Client: One threonine in my target, an HPr-rel-A system PqqD family peptide chaperone from Chromatiales, offers a binder both its backbone and its hydroxyl.

The target is: MNSGTHRWSVLPDTVLHWYCADDETLVYYEQAGTTHLLTATSAEALRFLEYNEANIGELVAVVSQTLTLDVDGDDEFFFLMEALVEQLQKLGLIEACAH

My 81-residue starting minibinder is: DKLKRALRYLLILQAKKFKGEDIFKFKLEITDDKGNVSYTNSDLSGKETEEEALDIIVEKLMKYRKEKNVKMFSFRLEKID

Folding the sequences together gives this model.
């Protein structure tokens, strides 16, 4: 897994329908017919990748800022983000950008 | 609650892909945050309405979430052929 240096983005022509219910985030991937219940961290990462491409470090910065998390020197959050990106890739939601 | 309503709405969106198919011939596929896949037969024969069938599916999803204590999961309706 080379997720730390790869840049990621949502697959082309992907249609996502977002629903927030209480503290839960659901996304419906129209083309796949699959619905995902996501953690707040996964949801914010995916929302950013919907319109941007980013590597793990950029995702950590954006997501931690959006969720008002203190992650200075927190290797665990970086590894969490790597695991989340791997999960999103396995679900067919994101791909590594070609370079 | 709001989660149940959102799940019900999303199940309706999924069902639209099957245009006129009998909703009672679907199984619920659930994938947990570790990649484990579970199937629940949705033999709903003897159920009175589509709304009752949807409510049963929603309750199965809520039960799954509570009993498995998972932070993330995925689901879809799959037609039984």
């Amino acid at each position: 897994m080379n997720s730390g240096t790869h840049r990621w983005s949502v697959l082309p022509d992907t249609v996502l329908h977002w629903y927030c219910a209480d503290d839960e985030t659901l996304v419906y991937y129209e083309q796949a017919g699959t619905t995902h219940l996501l953690t707040a961290t996964s949801a914010e990462a995916l929302r950013f990748l919907e319109y941007n491409e980013a590597n793990i470090g950029e995702l950590v910065a954006v997501v931690s800022q959006t969720l008002t998390l203190d992650v200075d020197g927190d290797d665990e959050f970086f590894f969490l983000m790597e695991a989340l990106v791997e999960q999103l890739q396995k679900l067919g939601l994101i791909e590594a950008c070609a370079h | 609650d709001k989660l149940k309503r959102a799940l019900r709405y999303l199940l309706i969106l999924q069902a639209k892909k099957f245009k006129g198919e009998d909703i009672f011939k679907f199984k619920l596929e659930i994938t947990d945050d570790k990649g484990n896949v579970s199937y629940t037969n949705s033999d709903l024969s003897g159920k009175e309405t589509e709304e009752e069938a949807l409510d049963i599916i929603v309750e199965k999803l809520m039960k799954y979430r509570k009993e498995k204590n998972v932070k993330m999961f995925s689901f879809r309706l799959e037609k039984i052929d």

Consultant: That is target Thr35. The binder pairs its third strand with the stretch from Thr35 to Leu37 and lays its first helix across the target's sheet. All structures and binding outcomes here are computed, not measured.

Client: Would a design swapping L3A and D33S be preferred over this parent sequence?

Consultant: No, the parent is predicted to bind far better. Leu3, in the first helix, packs against target Glu24 and Leu26, which alanine only grazes. Loop residue 33 also loses its backbone hydrogen bond to target Gln87. Either loss could contribute.

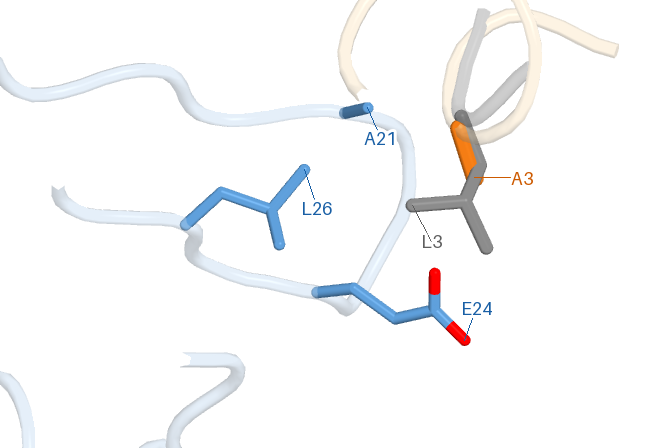
L3A near target Ala21, Glu24 and Leu26, with the old side chain gray, the new one orange and target residues blue. These views use one predicted model apiece and draw its polar contacts as dashes; only those that persist from model to model count as bonds in the text.

Client: Do K17Q, K71R and S74D weaken or strengthen binding?

Consultant: They greatly weaken predicted binding. The parent's helical Lys17 hydrogen-bonds to the backbone of target Glu30 and Gln31, strand residue Ser74 bonds to target His36, and loop residue Lys71 makes little contact. The variant has no reliable placement, so the cause is unclear.

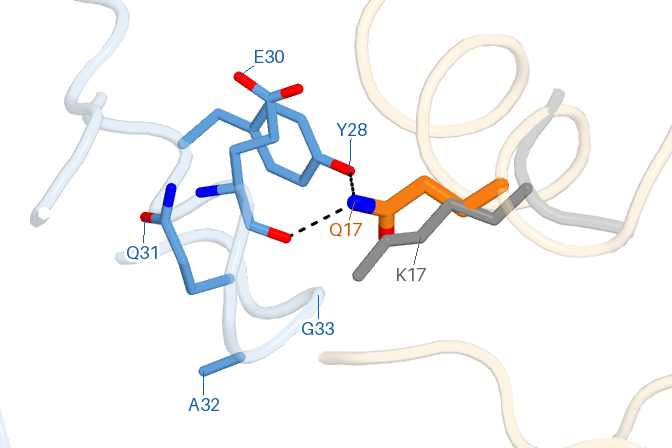
K17Q near target Glu30, Gln31 and Gly33.

Client: True or false: D33Q would boost affinity.

Consultant: False; predicted affinity stays about level. The backbone bond to target Gln87 fades, suggesting it is dispensable.

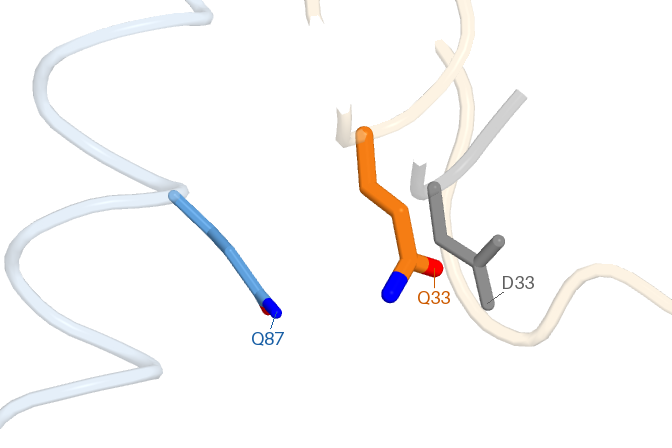
D33Q near target Gln87.

Client: Would L10E with K17Y be preferred?

Consultant: No, the parent is modelled to bind better. Leu10, mid-helix, packs on target Leu26, Tyr28 and Thr35; glutamate keeps only Thr35. Tyr17 trades lysine's hydrogen bonds for packing on target Tyr28. A charge beside greasy residues may be costly, but neither swap is isolated.

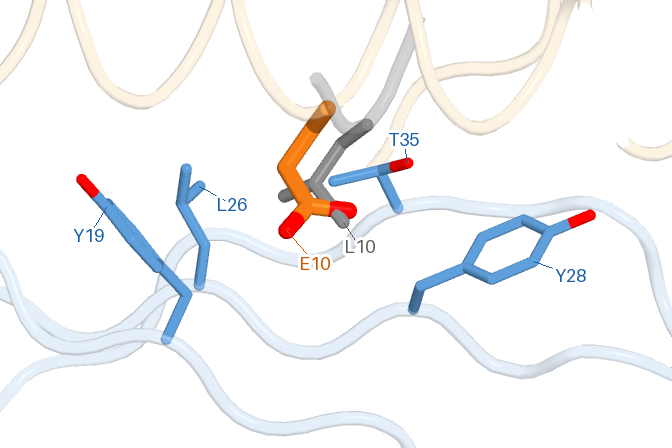
L10E near target Leu26, Tyr28 and Thr35.

Client: Do K2N, Q14N and F75R weaken or strengthen it?

Consultant: They weaken it sharply in the prediction, leaving no dependable pose. In the parent's helix, Lys2 touches target Ala21 and Asp22, and Gln14 hydrogen-bonds to target Thr35. Phe75 pairs with Thr35 and packs against it. Shortening residue 14 or charging residue 75 could each disturb that spot.

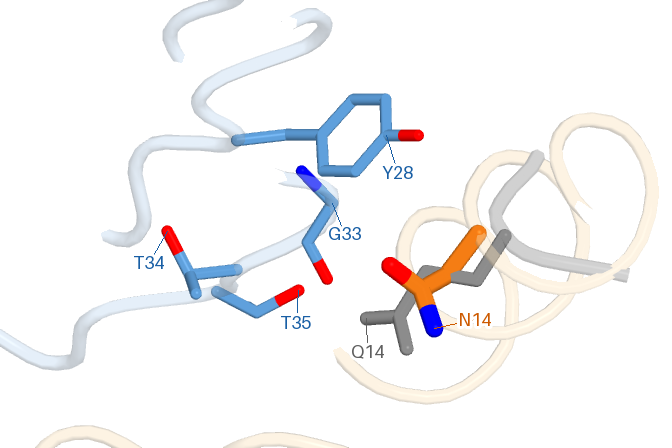
Q14N near target Tyr28, Gly33 and Thr35.

Client: True or false: L10A would raise affinity.

Consultant: True, predicted affinity goes up, and this becomes the parent sequence. Alanine keeps target Thr35 but gives up Leu26 and Tyr28, while binder Leu3 leaves target Glu24. Lost contacts don't explain a gain; perhaps a small, uncharged side chain lets the helix settle better.

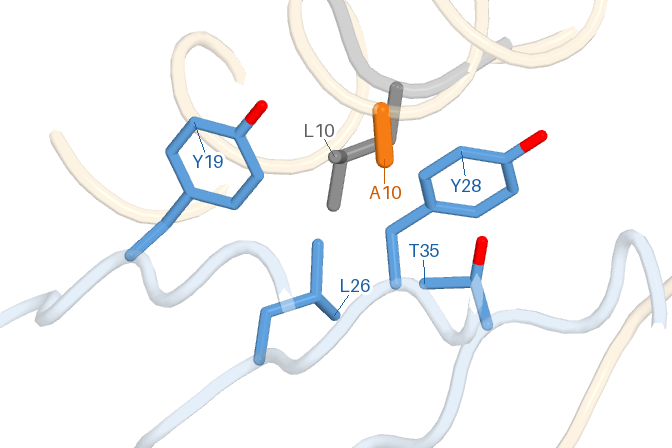
L10A near target Leu26, Tyr28 and Thr35.

Client: Would R65N be preferred?

Consultant: No, the parent is expected to bind better. Arg65, in the second helix, forms a salt bridge with target Glu24. Short, neutral asparagine hardly reaches it, which probably accounts for the drop.

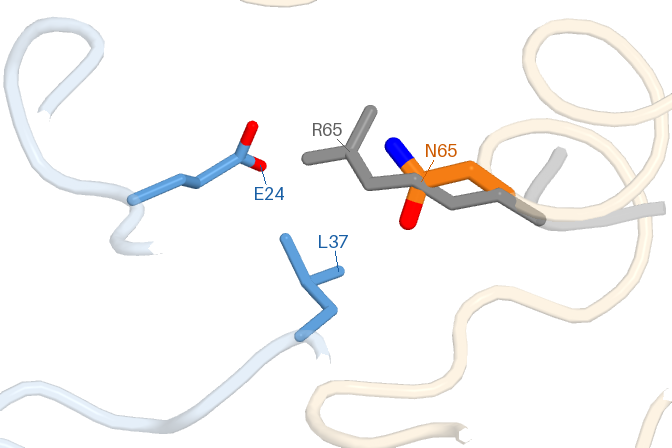
R65N near target Glu24 and Leu37.

Client: Do A6E, A10L and F73P weaken or strengthen binding?

Consultant: They weaken computed binding greatly. In the helix, residue 6 shifts from target Tyr19 and Leu26 to Ala21. Leu10 adds packing on Tyr19 and Leu26, but binder Leu13 loses target Tyr28, and Lys17 its bond to target Glu30. The added bulk may displace the helix. Pro73 still pairs with target Leu37, though proline generally suits strands poorly.

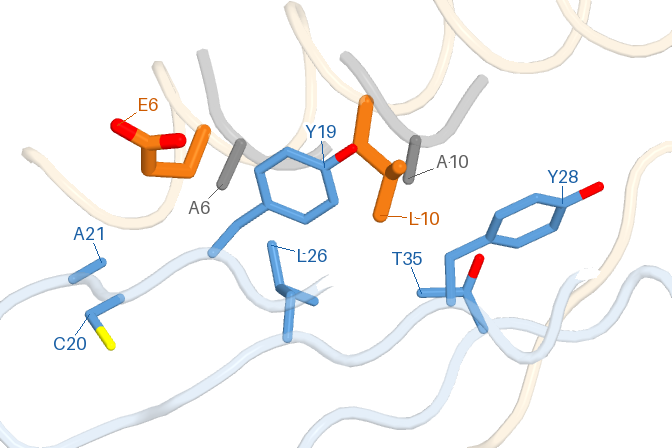
A10L and A6E near target Tyr19, Ala21, Leu26 and Thr35.

Client: True or false: L7V, A10L and F75N would boost affinity.

Consultant: False; predicted affinity falls steeply, and the binder finds no convincing position. The parent's helical Leu7 rests on target Leu26, with Ala10 and Phe75 on target Thr35. These swaps undo the helpful alanine and shrink greasy side chains nearby, so the blame can't be divided.

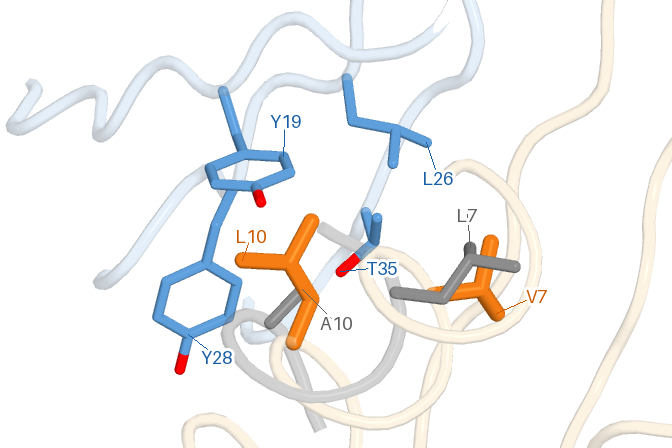
A10L and L7V near target Tyr19, Leu26 and Thr35.

Client: Would Q14E with M72Q be preferred?

Consultant: Yes, it is predicted to bind better and becomes the parent. Glu14 keeps glutamine's contacts with target Tyr28 and Thr35 and adds a hydrogen bond to Thr35's backbone. In the loop, Met72 merely packs on target Leu38 and Thr39; glutamine keeps Leu38 and bonds to Thr39's backbone and to Ser42. Binder Lys17 switches from target Glu30's backbone to Gly33's. Both swaps plausibly help by satisfying polar groups.

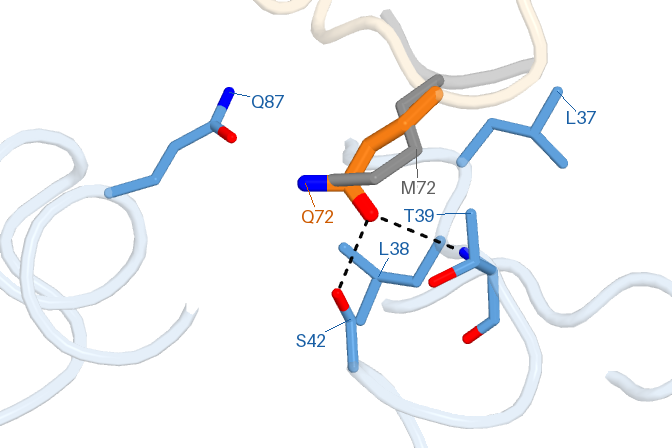
M72Q near target Leu38, Thr39 and Ser42.

Client: Do D1S, L7M and Y9K weaken or strengthen it?

Consultant: They strengthen modelled binding, so all carry forward into the parent. Residue 1 has no lasting target contact either way. In the helix, Met7 still packs on target Leu26, and Lys9 on target Tyr19. Binder Ala10, Phe75 and Arg76 gain contact with target Tyr19, Leu26 and Gly33, respectively. Flexible side chains may allow a closer fit.

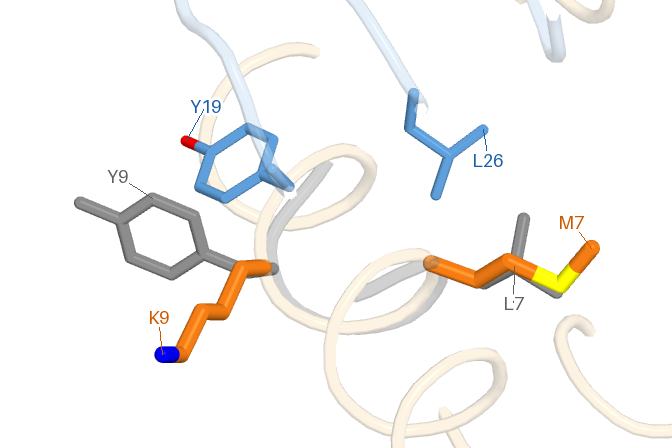
L7M and Y9K near target Tyr19 and Leu26.

Client: True or false: L13Y, E14M and F73Y would raise affinity.

Consultant: False; expected affinity goes down. Helical Leu13 sits among target His17, Tyr19 and Tyr28; tyrosine bonds to His17 but loses Tyr19. Met14 cannot keep glutamate's hydrogen bonds to target Thr35, a likely cost. Tyr73 meets target Leu37 as phenylalanine does.

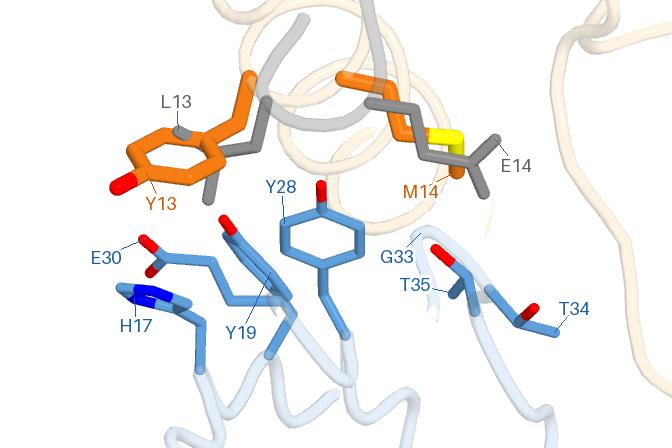
L13Y and E14M near target His17, Tyr19, Tyr28 and Thr35.

Client: Would K2Q, A6N and T31E be preferred?

Consultant: No; neither design is predicted to bind clearly better, so the parent stays. Gln2 drops lysine's salt bridge with target Asp22, and residue 6 moves from target Leu26 to Tyr19. Residue 31, in the first strand, still has no steady contact. The helix's start seems tolerant, unless effects cancel.

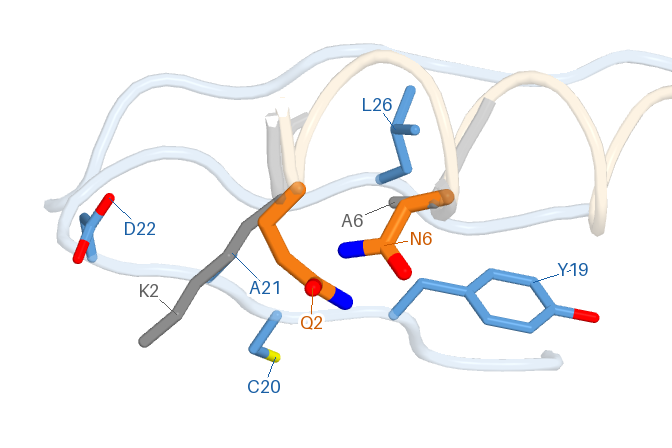
A6N and K2Q near target Tyr19, Asp22 and Leu26.

Client: Does R65K weaken or strengthen binding?

Consultant: Neither; predicted binding is about steady, and arginine stays. Lysine preserves the salt bridge with target Glu24 and adds packing on Leu37. Given the asparagine result, a long, positive side chain appears to be what matters.

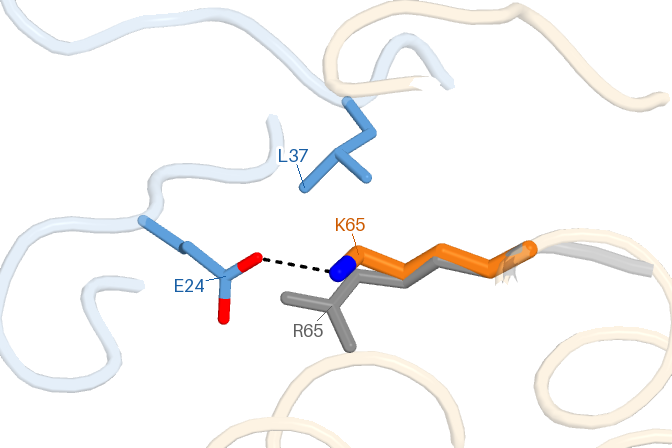
R65K near target Glu24 and Leu37.

Client: True or false: L13V with R76K would boost affinity.

Consultant: False; computed affinity drops. Valine keeps target Tyr28 but loses His17 and Tyr19. In the third strand, Lys76 only brushes target Gly33 and Thr34, where arginine packs. Binder Glu14 also loses its bonds to target Thr35, so shorter side chains may loosen the whole region.

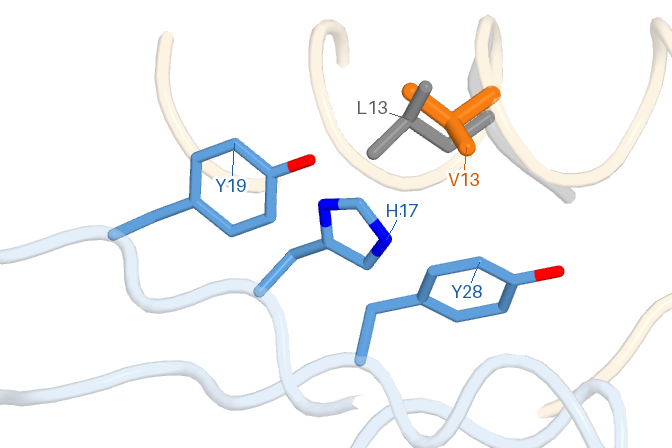
L13V near target His17, Tyr19 and Tyr28.

Client: Would L13F, K17I and D33Q be preferred?

Consultant: No, the parent is predicted to bind better. Phe13 keeps leucine's partners, and Gln33 gains a hydrogen bond to target Gln87. But Ile17 cannot make lysine's bond to target Gly33's backbone, and binder Glu14 loses its bond to target Thr35's backbone. Those polar losses may outweigh the gain.

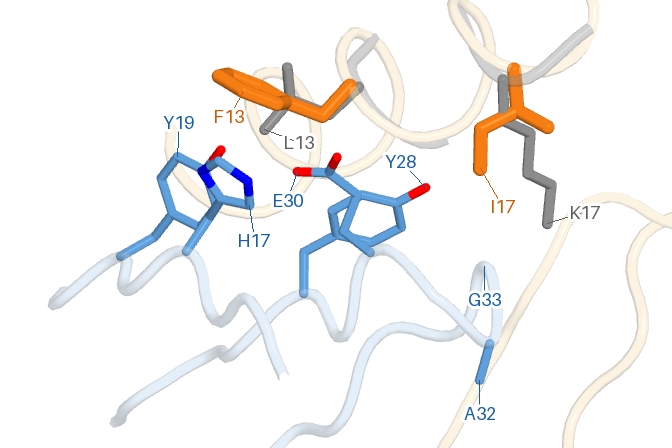
L13F and K17I near target His17, Tyr19, Tyr28 and Gly33.

Client: Which design is best overall?

Consultant: The one carrying D1S, L7M, Y9K, L10A, Q14E and M72Q. It is predicted to bind far better than the start, with a confidently modelled interface.

Its sequence is: SKLKRAMRKALILEAKKFKGEDIFKFKLEITDDKGNVSYTNSDLSGKETEEEALDIIVEKLMKYRKEKNVKQFSFRLEKID

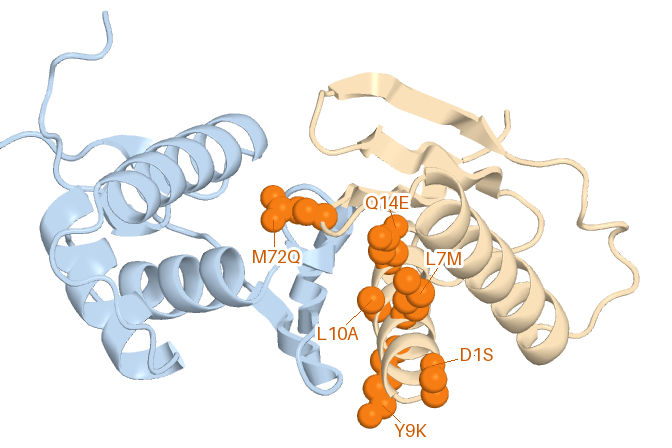
The final complex, with the target pale blue, the binder pale orange and side chains that differ from the start as orange spheres.

Client: So what does this target want?

Consultant: The predictions favor a binder strand paired with target Thr35 and Leu37 through Phe75 and Phe73, with Ser74 bonding to target His36 and Arg76 against target Thr34. On the helix, they favor a greasy residue 7 over target Leu26, a small alanine at 10, and leucine at 13 among target His17, Tyr19 and Tyr28.

Around that packing, they favor polar partners: Glu14 for target Thr35, Lys17 for the backbone near target Gly33, Gln72 for target Thr39, Ser42 and Gln87, and arginine or lysine at 65 for target Glu24.

The clearest things to avoid are leucine's bulk at binder position 10 and a short, neutral residue at 65. On weaker evidence, from combined swaps, the predictions also disfavor shrinking Leu3, resizing Leu13, putting greasy residues at 14 or 17, and introducing proline at 73, aspartate at 74 or polar side chains at 75.